Interviewer: A phenylalanine on a target helix marks this site on an Rrf2 family transcriptional regulator from Candidatus Komeilibacteria.

The target sequence is: MFAISTKLDYGLIVLRELALSYRKGPRPLRSIARKHGLPFAYVGQIVVPLRAAGFLRSQEGAHGGYELARSPKHITLKEVSEALAPHVKLNRCLLEDKEVCRRKNRCSMSPWWMHFNQRFQKMLSDITLADLL

The starting 70-residue minibinder is: MTIEELDDVFENLHIGYVDGKLSAEQVLERIRRIMREEEDSSEEVRAFVKEELPEYEEFFRLQAEAEANN

Here is the predicted structure of the unmutated complex.
């Protein structure tokens, strides 16, 4: 729970590379994977939800690849984490399915976890991809 | 083919899949053809085919199965 998932970690590496090349032309995924020693197949898997979320656009052809569809100043860590790790929460009582935590309505710590999560989400909303450059 | 040409082909297959122009099965068929046809290519290409391409094949195999079951 306190560790960033591999998908989010590698996804941020890919997004940072695309942010560095923003408006400089598309980047091939294989080039990014080789530069950072990332598994090529896994980088390919990560791009699927990033493309679906509208962060990327593609360009076909001999110099094809991917690029950011929006300025890195307008892509927040909250958006990225929602695209790559949509079911990951800080604690079980923050999950919408009541069957996950049977103590949710009686837990004295539940209000604290809710407040903590709100601050965490705000922090993620305040950090952009540009801040990671 | 050269490693640069192979990179372009693979990148465009992936783009075609992500953009919905190619099904996972279509990409899988092309990957398997590349794995067979480039077996006797340069050392650089053979390394790519042997070490990296099988994982990508597995990914698209699973996607093709998911698409067939939906």
């Amino acid at each position: 729970m306190f560790a960033i998932s591999t998908k989010l970690d590698y996804g941020l590496i890919v997004l940072r590379e695309l942010a560095l090349s923003y408006r400089k032309g598309p980047r091939p995924l294989r080039s990014i994977a080789r530069k950072h020693g990332l598994p090529f197949a896994y980088v390919g898997q990560i791009v699927v939800p990033l493309r679906a979320a509208g962060f990327l656009r593609s360009q076909e052809g001999a110099h094809g690849g991917y690029e950011l569809a929006r300025s890195p100043k307008h892509i927040t860590l909250k958006e990225v984490s929602e695209a790559l790790a949509p079911h990951v929460k800080l604690n079980r009582c923050l999950l919408e399915d009541k069957e996950v935590c049977r103590r949710k309505n009686r837990c004295s710590m539940s209000p604290w976890w809710m407040h903590f999560n709100q601050r965490f989400q705000k922090m993620l909303s305040d950090i952009t991809l540009a801040d990671l450059l | 083919m050269t490693i640069e040409e192979l990179d372009d082909v693979f990148e465009n297959l992936h783009i075609g899949y992500v953009d919905g122009k190619l099904s996972a099965e279509q990409v899988l068929e092309r990957i398997r053809r590349i794995m067979r046809e480039e077996e006797d290519s340069s050392e650089e290409v053979r390394a790519f085919v042997k070490e990296e391409l099988p994982e990508y094949e597995e990914f698209f195999r699973l996607q093709a199965e998911a698409e067939a079951n939906n």

How do they meet?

Designer: Binder helices 1 and 3 both touch that phenylalanine, F40, and helix 1 extends to the target's loop around G61. Every structure and binding effect here is a computational prediction, with no measurement behind it. Each variant is compared with the parent sequence, the best design so far.

Interviewer: Binder V27, in helix 2, makes no lasting target contact. What does V27T do?

Designer: Computed binding holds level. Threonine also stays off the target, and the parent sequence stands.

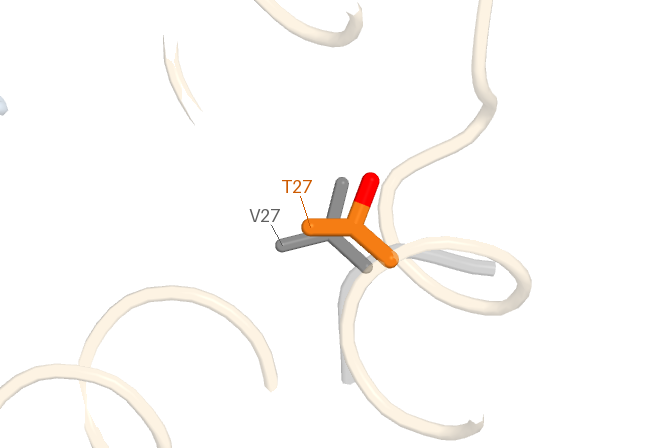
V27T has no target residue near enough to draw; close-ups show old side chains in gray, new ones in orange and target residues in blue. Dashes in these pictures mark polar contacts in a single prediction; the text goes by what most predictions agree on, which may be fewer bonds.

Interviewer: And N12R/H14V? In helix 1, N12 hydrogen-bonds to the target's G61 backbone, while H14 touches target V47 and hydrogen-bonds to Y66 and the G44 backbone.

Designer: The variant is predicted to bind far more weakly and is dropped. It has no reliable placement. Lost hydrogen bonds are a plausible cause, but neither replacement can be blamed alone.

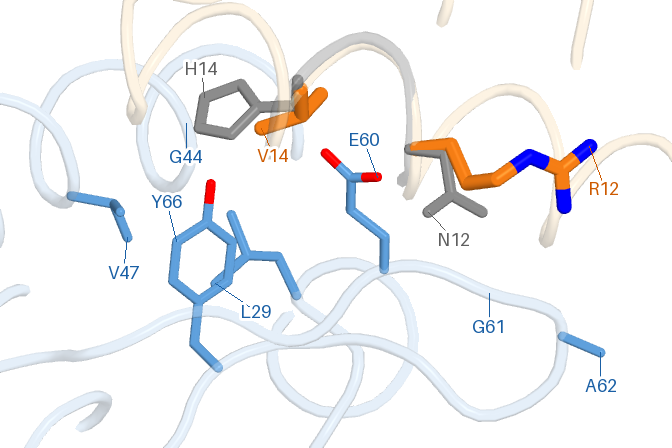
N12R/H14V is overlaid on the parent's pose, near target G44, V47, G61 and Y66.

Interviewer: Binder D19 pairs with target R51 and hydrogen-bonds to S58, close to the like-charged E60. F59, in helix 3, rests against target Q45. What about D19L/F59K?

Designer: Computed binding goes down sharply, and the pose is uncertain. Leucine cannot make aspartate's polar bonds, though the lysine may contribute too.

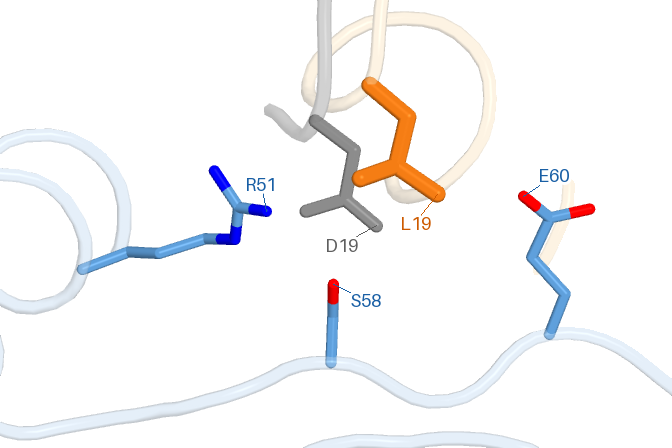
D19L is shown with target R51, S58 and E60.

Interviewer: E52K reverses a helix 3 charge that pairs with target R30. What follows?

Designer: Predicted binding hardly moves, so it is not kept. K52 finds no steady partner, while binder H14 and V18 shift their contacts. The original salt bridge seems dispensable.

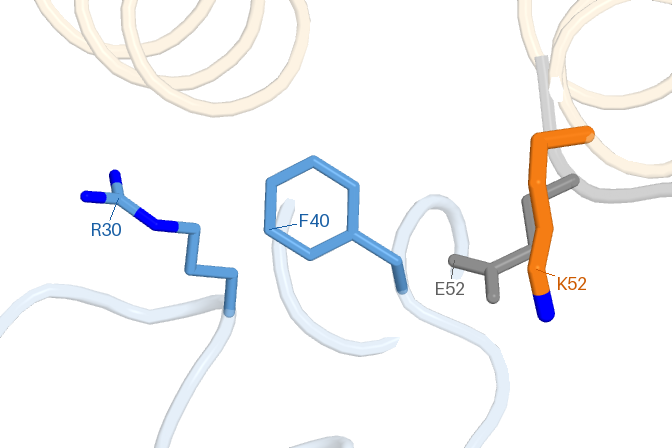
E52K appears beside target R30 and F40.

Interviewer: Binder D7 forms salt bridges with target R30 and R34, and binder Y56 covers F40, A41 and G44. How does D7G/Y56K fare?

Designer: The calculation has no real preference, so the parent sequence stays. The G7 backbone hydrogen-bonds to R30, and K56 still touches F40. Binder E11 gains a salt bridge to R30, perhaps offsetting losses that include H14's hydrogen bonds.

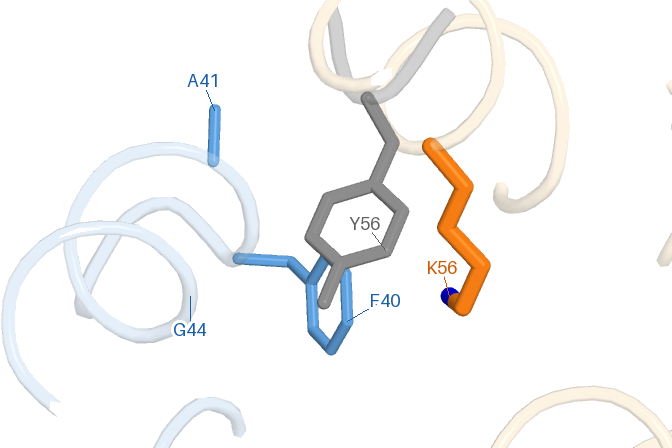
Y56K is drawn with target F40, A41 and G44.

Interviewer: What if Y56F removes just the hydroxyl at that same patch?

Designer: Computed binding is about the same, and tyrosine remains. The ring keeps F40 and A41 while leaving G44, suggesting the hydroxyl adds little.

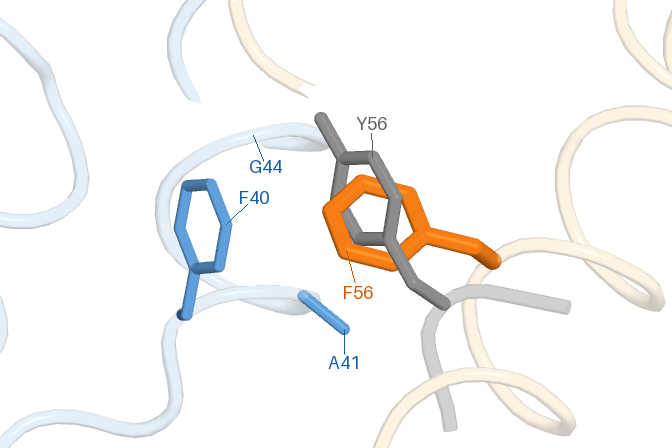
Y56F is shown near target F40, A41 and G44.

Interviewer: And F59Y, adding a hydroxyl to the ring against target Q45?

Designer: The modelled interface neither improves nor deteriorates, so F59 stays. Tyrosine also lies against Q45, apparently doing the same job.

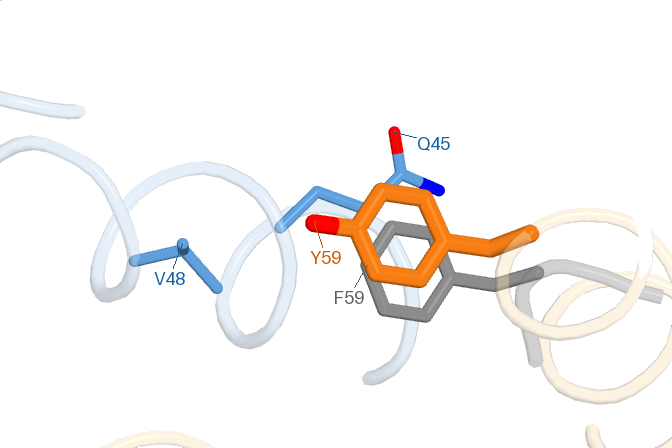
F59Y appears with target Q45 and V48.

Interviewer: D8, in helix 1, only grazes target A62. What comes of D8Q?

Designer: Predicted binding is essentially unchanged, and it is not adopted. Glutamine settles against A62 and hydrogen-bonds to the G61 backbone, so added contacts need not bring a gain.

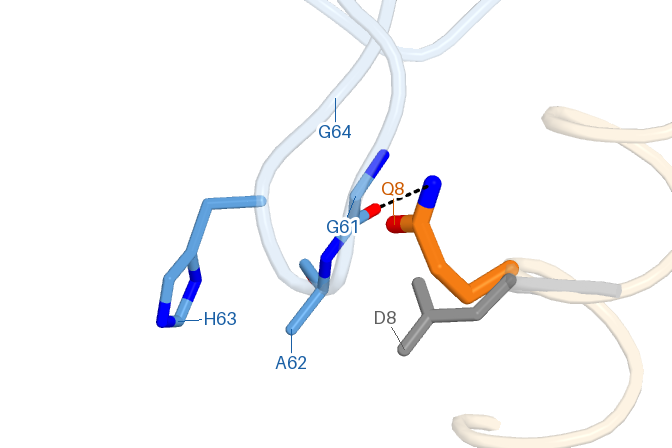
D8Q is drawn beside target G61, A62, H63 and G64.

Interviewer: D19I/E52D alters the binder's partners for target R51 and R30, respectively. What happens?

Designer: It is disfavored by the calculation, with no dependable pose. Both variants that make position 19 hydrophobic fare poorly, hinting that its polar bonds matter, although neither isolates that replacement.

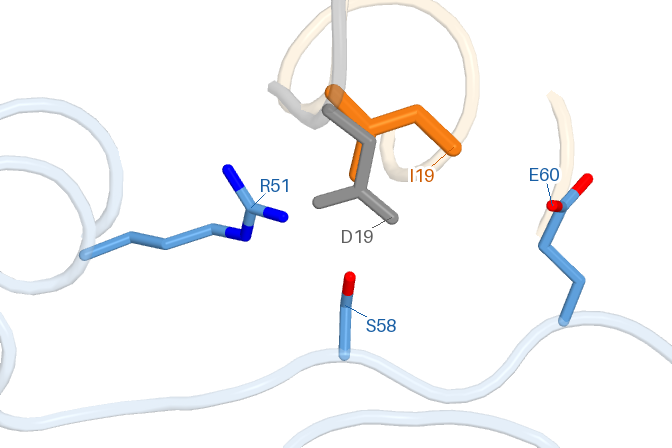
D19I is shown among target R51, S58 and E60.

Interviewer: Binder E11 lies against target P28, L29 and G65 and hydrogen-bonds to the L29 backbone. What about E11V?

Designer: Computed binding goes down. The placement is unresolved, but valine is shorter and has no hydrogen-bonding side chain, so glutamate's reach and polarity probably matter.

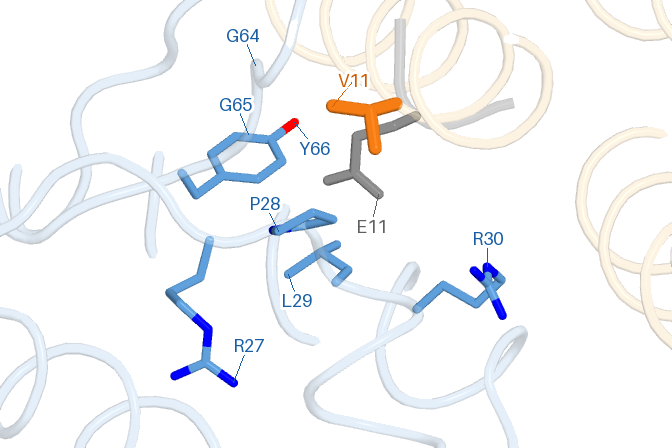
E11V appears with nearby target residues, including P28, L29, R30 and G65.

Interviewer: V18A trims a helix 1 side chain that leans on target R51. With what result?

Designer: It is predicted to bind more weakly, so valine stays. No trustworthy pose emerges; alanine may be too small to cover arginine's long side chain.

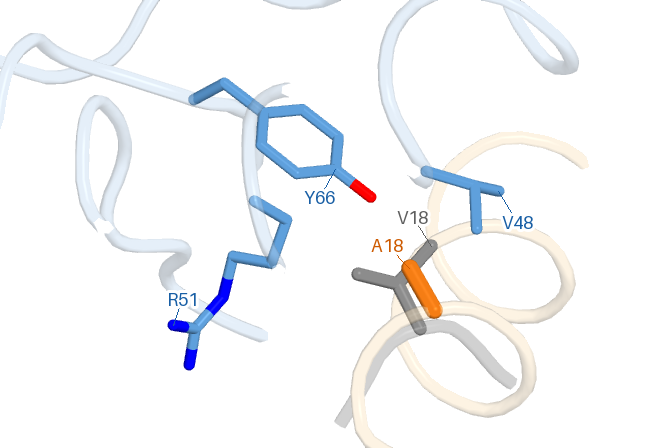
V18A is drawn with target V48, R51 and Y66.

Interviewer: F48, in helix 3, contacts target R30 and F40. How does F48Y compare?

Designer: Computed binding stays much the same, as does our choice of parent sequence. Y48 merely brushes target R34, suggesting the original contacts contribute little.

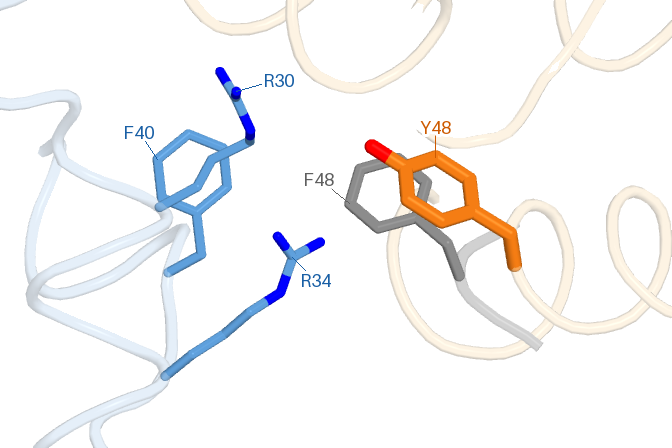
F48Y is shown near target R30, R34 and F40.

Interviewer: H14F/G16R changes the histidine facing target G44, V47 and Y66, plus a helix 1 glycine with no steady contact. What is the effect?

Designer: The modelled interface improves, and this becomes the parent sequence. F14 gives up histidine's hydrogen bonds but nestles among target L29, F40, G44, V47 and Y66, while R16 reaches E60. Binder E52 now pairs with target R34. A large nonpolar ring plausibly fills that hydrophobic pocket better than histidine or the smaller valine, and arginine suits an acidic neighbor. Either replacement, or both, could be responsible.

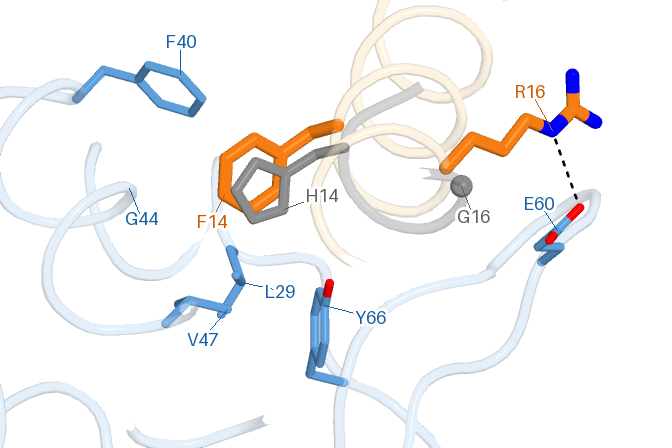
H14F/G16R appears with target L29, F40, G44, V47, E60 and Y66.

Interviewer: E52S removes the charge now paired with target R34. How does that fare?

Designer: It is predicted to bind far more tightly and is carried forward. S52 hydrogen-bonds to target R30. Binder E55 leaves target P39 and the F40 backbone to pair with R30, and binder E58 meets A41. The small serine may let helix 3 settle differently. Lysine here made no difference, and aspartate came with another replacement, but both were in the earlier background.

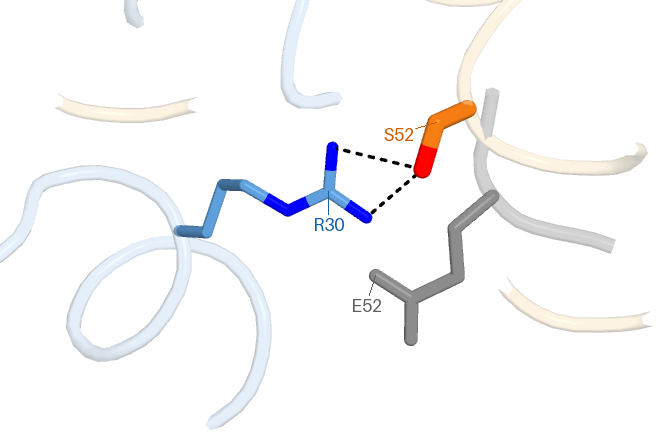
E52S is shown beside target R30, with the old binder overlaid on the new pose.

Interviewer: Binder N12 now touches target E60 as well as bonding to the G61 backbone, while I31, in helix 2, has no steady target contact. What about N12R/I31L?

Designer: The modelled interface deteriorates badly, so the pair is discarded. R12 only skims target G61 and A62, without the hydrogen bond, and L31 stays off the target. Arginine may be too long for this loop, though leucine could affect the binder's fold.

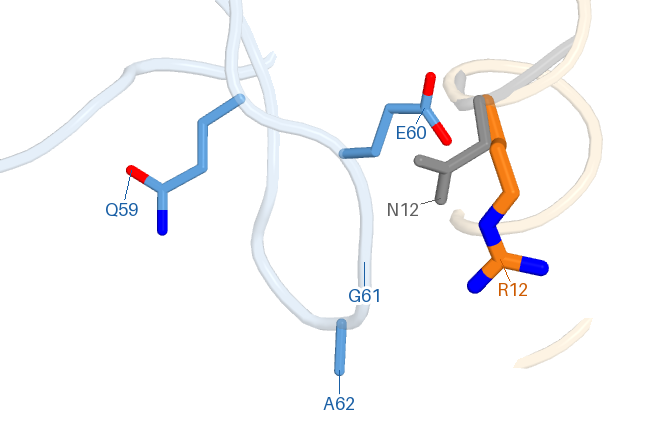
N12R is drawn with target Q59, E60, G61 and A62.

Interviewer: And N12R/Y56M, changing that asparagine along with the tyrosine against target F40?

Designer: It is strongly disfavored by the calculation. M56 still contacts F40, but R12 scarcely reaches E60, and the bridge from binder E55 to target R30 disappears. Every variant containing N12R fares far worse, whereas position 56 tolerates other replacements. That points to N12R, although it never appears alone.

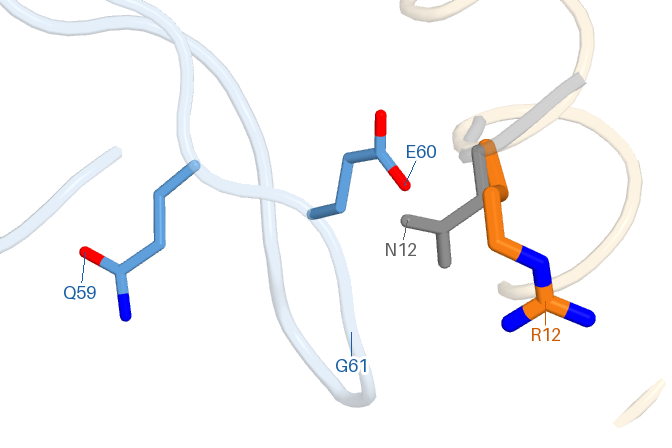
N12R appears beside target Q59, E60 and G61.

Interviewer: Which design comes out best overall?

Designer: H14F/G16R/E52S, predicted to bind far more tightly than the start, with a confidently modelled interface.

Its sequence is: MTIEELDDVFENLFIRYVDGKLSAEQVLERIRRIMREEEDSSEEVRAFVKESLPEYEEFFRLQAEAEANN

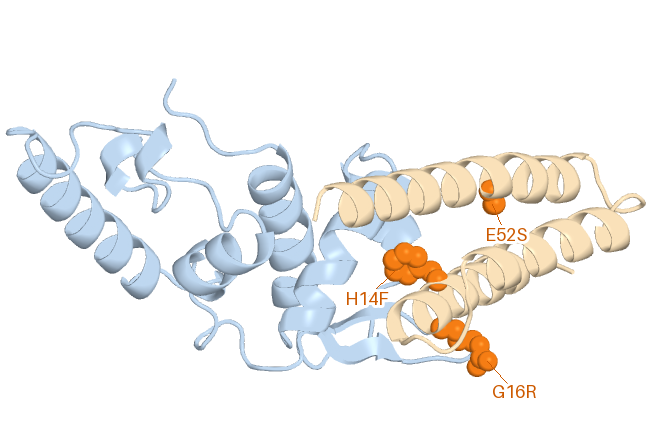
The whole complex shows the target in pale blue and the binder in pale orange, with the H14F/G16R/E52S side chains as orange spheres.

Interviewer: What does this target want from a binder?

Designer: On helix 1, the predictions favor polar side chains that reach target backbone: glutamate at 11 for L29 and, probably, asparagine at 12 for G61. They favor valine over alanine at 18 and apparently aspartate at 19, both against target R51. Phenylalanine at 14, in the pocket beside target F40, and arginine at 16, pairing with target E60, are favored as a pair.

On helix 3, they favor a small polar serine at 52, with E55 alongside to engage target R30. Positions 48, 56 and 59 accept either phenylalanine or tyrosine in the starting background. The predictions argue against valine at 11 and alanine at 18 and, less directly, against arginine at 12 and hydrophobic side chains at 19.